The target is a DNA-binding MarR family transcriptional regulator from Roseobacteraceae.

Target sequence: MRTPIDPDSIGFLINDLARQSRAIFEHEIEAANLTVTAAEARVLAHMARTGATRQHLLADSLGMTPMSVTGFLDRLEKSELVERTPDPKDRRAKIVTLTERASDILIQISQAGRKTEQTISEGLCPKEWDVFYRTALQLRRNIADTLVTDQKDEA

Starting minibinder: SFLSDRFFDKFEKFLRSESDPGHSWDFLIKMSILAQKIEFAMLQDDGPSEEERELLKRYRKRLKKVAKKTKDPRVKSQLKKFLKKIDRFLKRR

The two are predicted to dock like this:
Amino acid sequence: MRTPIDPDSIGFLINDLARQSRAIFEHEIEAANLTVTAAEARVLAHMARTGATRQHLLADSLGMTPMSVTGFLDRLEKSELVERTPDPKDRRAKIVTLTERASDILIQISQAGRKTEQTISEGLCPKEWDVFYRTALQLRRNIADTLVTDQKDEA
Amino acid sequence: SFLSDRFFDKFEKFLRSESDPGHSWDFLIKMSILAQKIEFAMLQDDGPSEEERELLKRYRKRLKKVAKKTKDPRVKSQLKKFLKKIDRFLKRR
Repeated sequence: MRTPIDPDSIGFLINDLARQSRAIFEHEIEAANLTVTAAEARVLAHMARTGATRQHLLADSLGMTPMSVTGFLDRLEKSELVERTPDPKDRRAKIVTLTERASDILIQISQAGRKTEQTISEGLCPKEWDVFYRTALQLRRNIADTLVTDQKDEA
Repeated sequence: SFLSDRFFDKFEKFLRSESDPGHSWDFLIKMSILAQKIEFAMLQDDGPSEEERELLKRYRKRLKKVAKKTKDPRVKSQLKKFLKKIDRFLKRR
């Protein structure tokens, strides 16, 4: 006898949480009436998280096409929030960095992120939230370690 | 431009006057901008100038104090990661 698909499996819950929390975050960004769109705010937040990187790696980590990322970066560079500089080791590649002018808008983006967390954690005490946070970190490490081990075993 | 000593003084005053650890995240945003400048220099095989080295040593000292005082473990963890990045850059020429 076949076991039915569990609609609340960990895989489904993780995917739902990611999608739904992004929607709440984007709502908070729009409510803040910033000079950037919610998508642009997400790109800026990602750049603050990862640091200076090559443009194609940024596209990959955002799950966006190179053309879409170029469009976002064109607008952000025109607003002086980001800079693109040729990679000294590959002049056809661009290194993307945040400018100091991005600081104030990133602070507001961070505030939207904290409001999102407050919404998500409603009904949980701080200790429960901390346990969830630390468990999520461990799960992320476990998954990363498994992916590296599987690649080495195939070699 | 690099962050001035006024930047760190403002952040320390913030921590002394605030019971809400959420304000420490605003400081981390500004530190991430400094981190981007450090990463860019390292990608170009550059190290800090003597002026930048001395400024970064003062920032490192103050950041260690901030990290000890912050109550939010996530902010503390991010400060420690940033301190490691400063240390790596200071080891370069």

All structures and changes in binding described here come from computation, not measurement.

## Mutant 1

The binder receives D26->F and P73->H. D26, on its second helix, rests against target I107, while P73 has no lasting contact. The pair is predicted to be severely damaging. No reliable complex emerges, so neither substitution can be singled out.

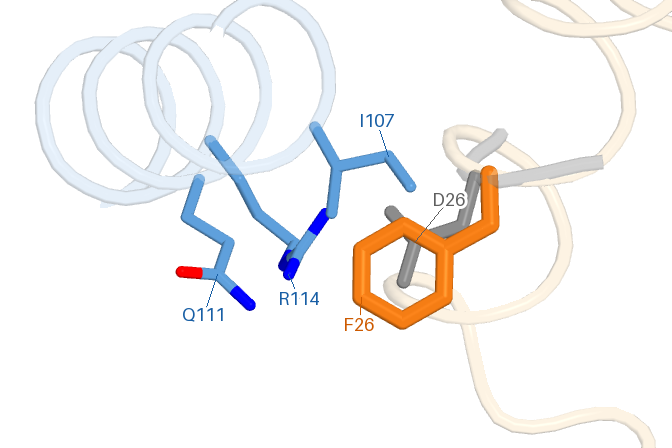
D26->F near target I107, Q111 and R114, with the old side chain gray, the new one orange and target residues blue. These views use one predicted model apiece and draw its polar contacts as dashes; a bond that most other predictions lack is treated as absent in the text.

## Mutant 2

This mutant combines I29->V, Q36->N and K65->R. Binder I29 lies against target L106 and I107, Q36 hydrogen-bonds to the backbone of target M47 and L98, and K65 is away from the interface.

The set is predicted to be tolerated, ranking about level with the starting design, which stays the running best. V29 keeps the same hydrophobic partners. N36 retains the backbone bonds and adds one to target T97, suggesting that the shorter amide fits here too.

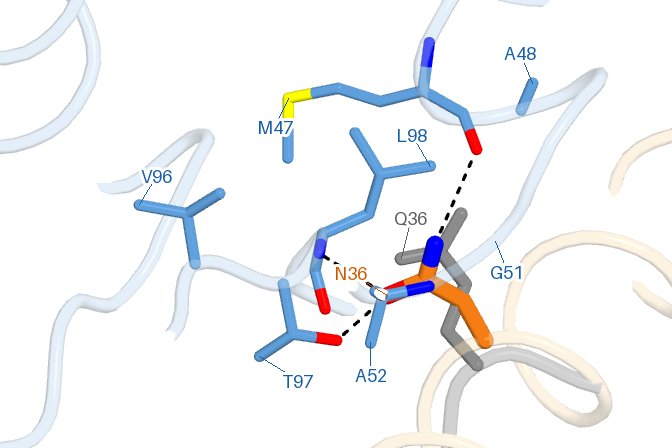
Q36->N among target M47, G51, A52, T97 and L98.

## Mutant 3

D26->S and R74->Q alter the binder residues that meet target I107 and Y133, respectively. Predicted affinity falls, and the binder's placement is uncertain. Shortening either side chain might remove useful packing.

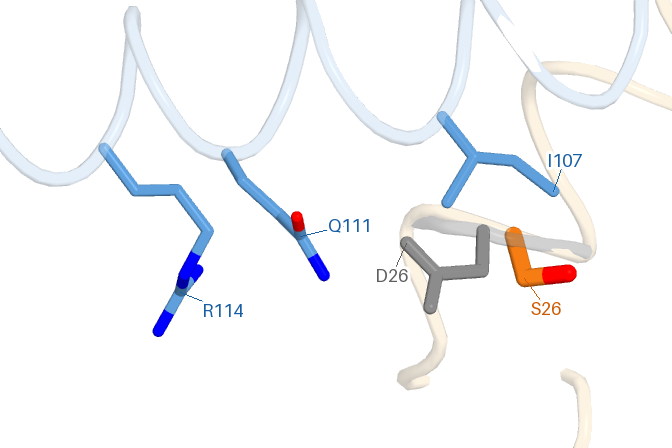
D26->S beside target I107, Q111 and R114.

## Mutant 4

I33->V trims a binder residue lying against target L98, T99 and E100, while R74->L replaces the arginine at target Y133. The calculation strongly disfavors the mutant and gives no dependable pose. A second setback involving R74 raises suspicion about that position, without isolating it.

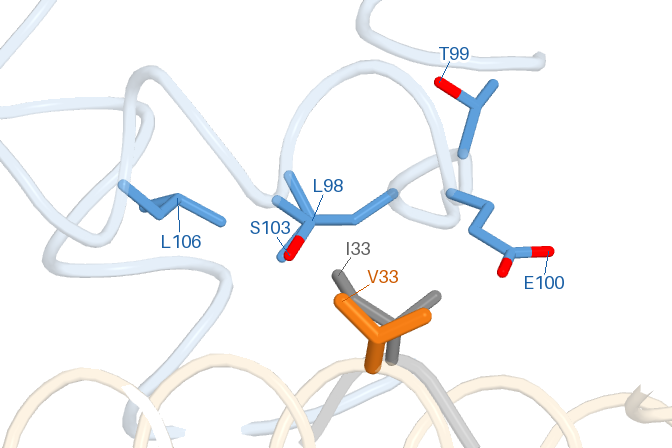
I33->V near target L98, T99, E100, S103 and L106, with the two designs superposed.

## Mutant 5

The substitutions are S1->Q, I29->F and Q36->N. Binder S1 grazes target E100, I29 contacts L106 and I107, and Q36 bonds to the M47 and L98 backbone.

The mutant ranks far worse, with no trustworthy placement. Since N36 was tolerated in mutant 2, a likelier cause is the bulky ring crowding position 29, though Q1 is not excluded.

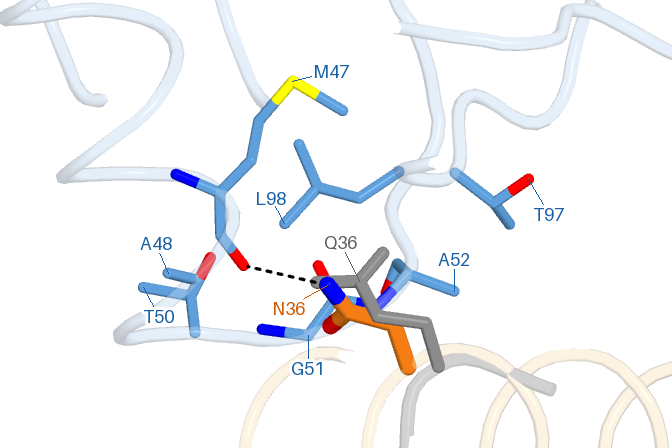
Q36->N near target M47, A52, T97 and L98.

## Mutant 6

W25->Q replaces the binder tryptophan lying against target R114, and Q36->N again shortens the amide at the M47 and L98 backbone. Together they are predicted to boost binding, and this becomes the running best.

Q25 hydrogen-bonds to target S110 and R114, while N36 bonds to T97 and the backbone of M47, A52 and L98. Binder S32 also gains a bond to the backbone of target A48. Better-matched polar groups plausibly explain the gain, although the substitutions' separate shares are unknown.

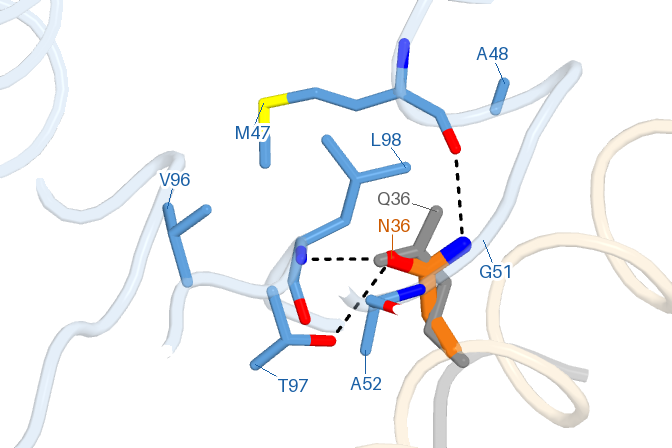
Q36->N with target M47, A48, A52, T97 and L98.

## Mutant 7

Next come S32->A and I33->V. In the running best, S32 bonds to the backbone of target A48, and I33 sits against target S103 and L106. Predicted affinity rises, and both are carried forward.

The new side chains touch the target only lightly, while binder E39 regains a bond to the backbone of target A52. Smaller residues may let the helix settle closer, but the contacts offer no clear explanation. V33's presence here makes R74->L the likelier culprit in mutant 4.

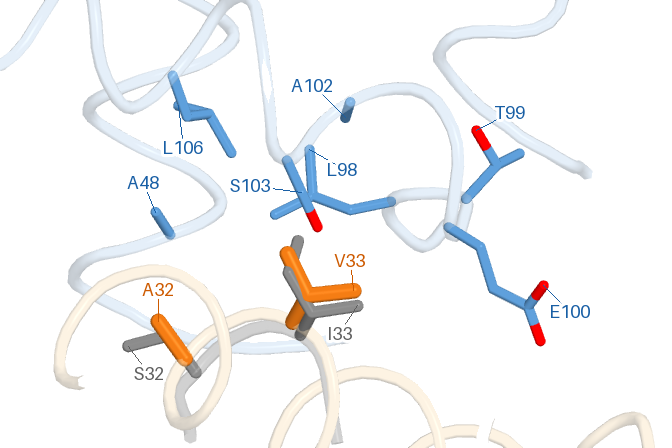
S32->A and I33->V facing target A48, L98, S103 and L106.

## Mutant 8

This mutant carries F40->K, Q44->L and D46->K. Binder F40 covers target strand residues E83, T85, I95 and T97, Q44 touches T85, and D46 has no stable partner.

It ranks worse. K40 forms a salt bridge with E83 and a hydrogen bond to T85 but leaves I95, and binder N36 loses its bonds to A52 and T97. L44 reaches target P88 and I95. The new charge pair probably cannot make up for the lost ring and hydrogen bonds.

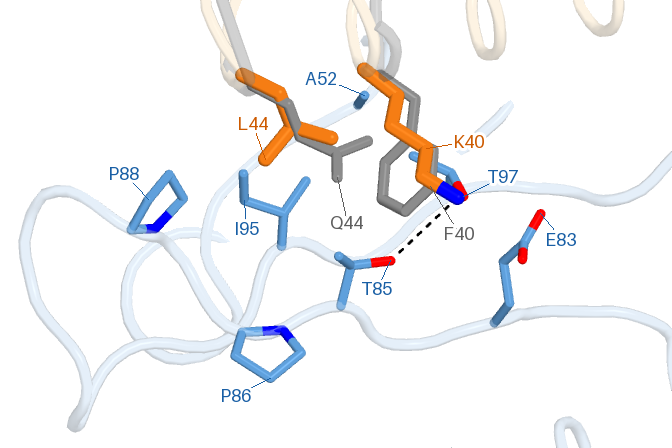
F40->K and Q44->L over target E83, T85, P88, I95 and T97.

## Mutant 9

F40->Y, L43->S and R74->M change the binder's ring on the target strands, its leucine against A52, T53 and I95, and its arginine at Y133. The combination is predicted to diminish binding sharply, and no convincing complex forms. Serine would give up hydrophobic packing, but the added hydroxyl at 40 or the loss of R74 could also contribute.

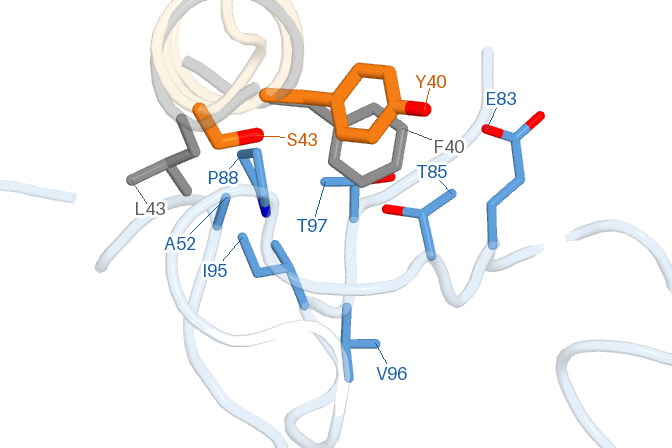
F40->Y and L43->S near target A52, T85, I95 and T97.

## Mutant 10

S4->R and F7->Q affect binder residues near the N-terminus that both brush target E100. The calculation disfavors them. R4 finds no steady partner despite the nearby acid, Q7 rests on E100, and binder K37 loses its salt bridge to target E83. Removing the ring may loosen the binder's first helix.

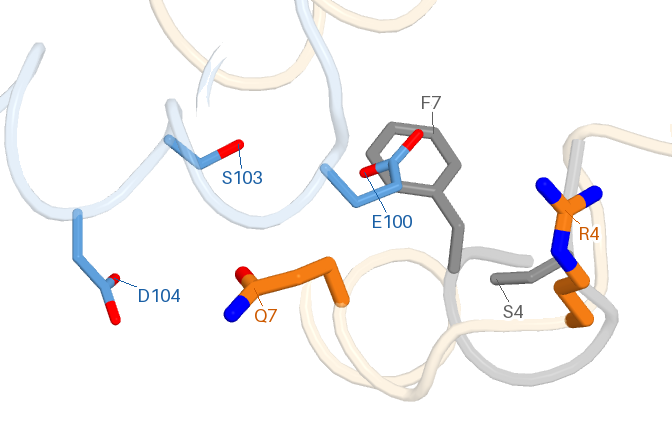
S4->R and F7->Q near target E100, S103 and D104, with the two designs superposed.

## Mutant 11

S4->D and F7->M revisit the positions beside target E100, joined by D26->S at target I107. Predicted affinity drops. D4 has no lasting contact, M7 still grazes E100, and S26 still meets I107, though binder E39 loses its bond to A52. These small changes do not clearly explain the result.

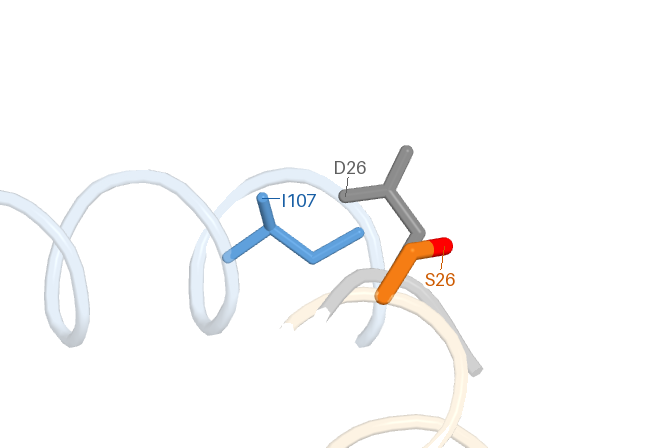
D26->S next to target I107.

## Mutant 12

L43->A shortens the binder residue against target A52, T53 and I95, and D45->S changes a loop residue just reaching target K89. The pair is predicted to be highly damaging, leaving the pose unresolved. As with mutant 9, a small residue at 43 probably leaves the patch around I95 underfilled.

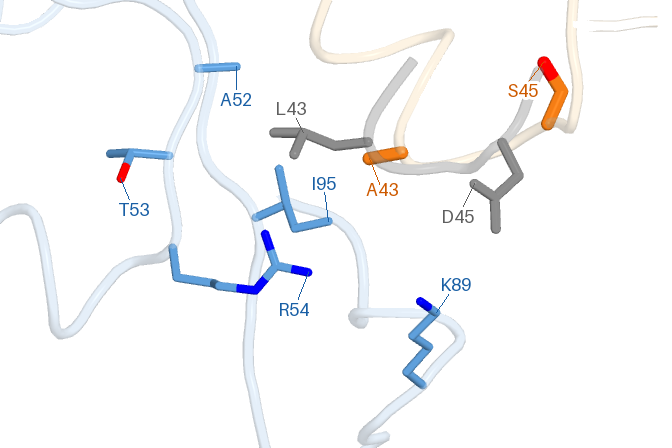
L43->A and D45->S near target A52, T53, K89 and I95.

## Mutant 13

L43->M, Q44->L and L63->A are made together. Binder L43 contacts target A52, T53 and I95, Q44 touches T85, and L63 lies outside the interface. The set is predicted to be advantageous and becomes the running best.

M43 lies against target T53, R54 and I95, and L44 spans T85, P88 and I95. Binder R6 also gains salt bridges to target E80 and E100. Broader hydrophobic coverage is a likely reason, though L44 made the same contacts in mutant 8 without rescuing it, and A63's role is unknown.

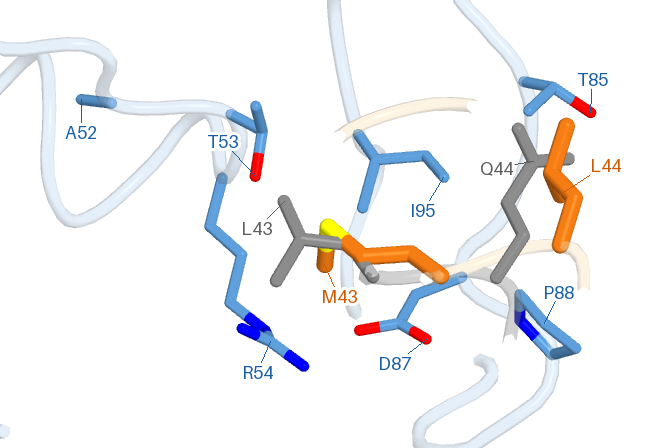
L43->M and Q44->L against target T53, R54, T85, P88 and I95.

## Mutant 14

The binder receives K30->R and E39->L. K30 hydrogen-bonds to target S103 and forms a salt bridge with D104, while E39 skims target G51. Predicted affinity falls steeply.

R30 keeps the salt bridge but loses S103, and L39 settles against G51 and A52. Positive charge alone may be insufficient at 30, although replacing the exposed glutamate could also be costly.

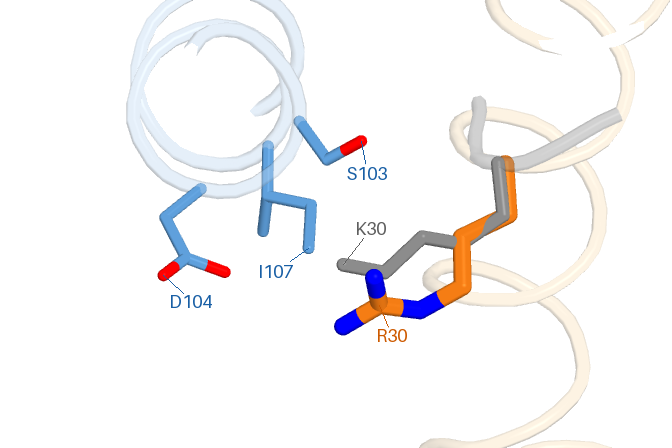
K30->R beside target S103, D104 and I107.

## Mutant 15

R6->K changes the binder residue paired with target E80 and E100, and K30->I replaces the partner of S103 and D104. The mutant ranks worse. K6 makes no sustained contact, and I30 only brushes I107. New hydrogen bonds from binder S4 to E100 and K10 to S103 apparently fail to offset the lost salt bridges.

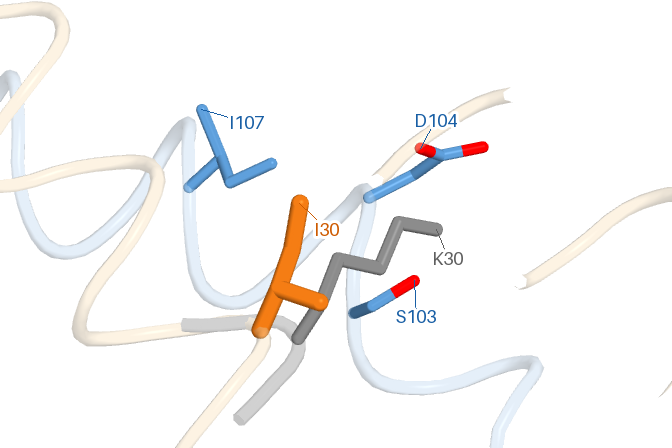
K30->I near target S103, D104 and I107.

## The overall best

Mutant 13 is the overall best, carrying W25->Q, S32->A, I33->V, Q36->N, L43->M, Q44->L and L63->A. It ranks far better than the starting design, with a confidently predicted interface.

Final sequence: SFLSDRFFDKFEKFLRSESDPGHSQDFLIKMAVLANKIEFAMMLDDGPSEEERELLKRYRKRAKKVAKKTKDPRVKSQLKKFLKKIDRFLKRR

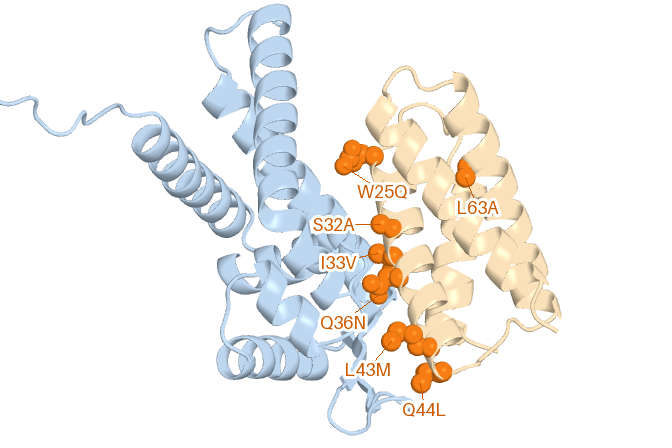
The final complex, with the target pale blue, the binder pale orange and substituted side chains as orange spheres.

## What the target wants

The predictions favor a binder whose second helix runs from the target's helical L106 and I107 to its strands around I95. At the strands, they favor large hydrophobic side chains: F40, M43 and L44. Mid-helix, they favor small A32 and V33, with N36 hydrogen-bonding to target T97 and the L98 backbone. Aliphatic I29 suits L106 and I107. Q25 arrived with a gain, but its hydrogen bonds do not persist in the final model.

Basic residues complement the target's acids in that model: binder R6 pairs with E80 and E100, K10 and K30 with D104, and K37 with E83. K30 also bonds to S103.

The predictions argue against small residues at binder position 43, lysine at 40 and a ring at 29. Every mutant replacing F7, D26, K30 or R74 also ranks worse, so these are worth keeping, although each was changed only alongside other positions.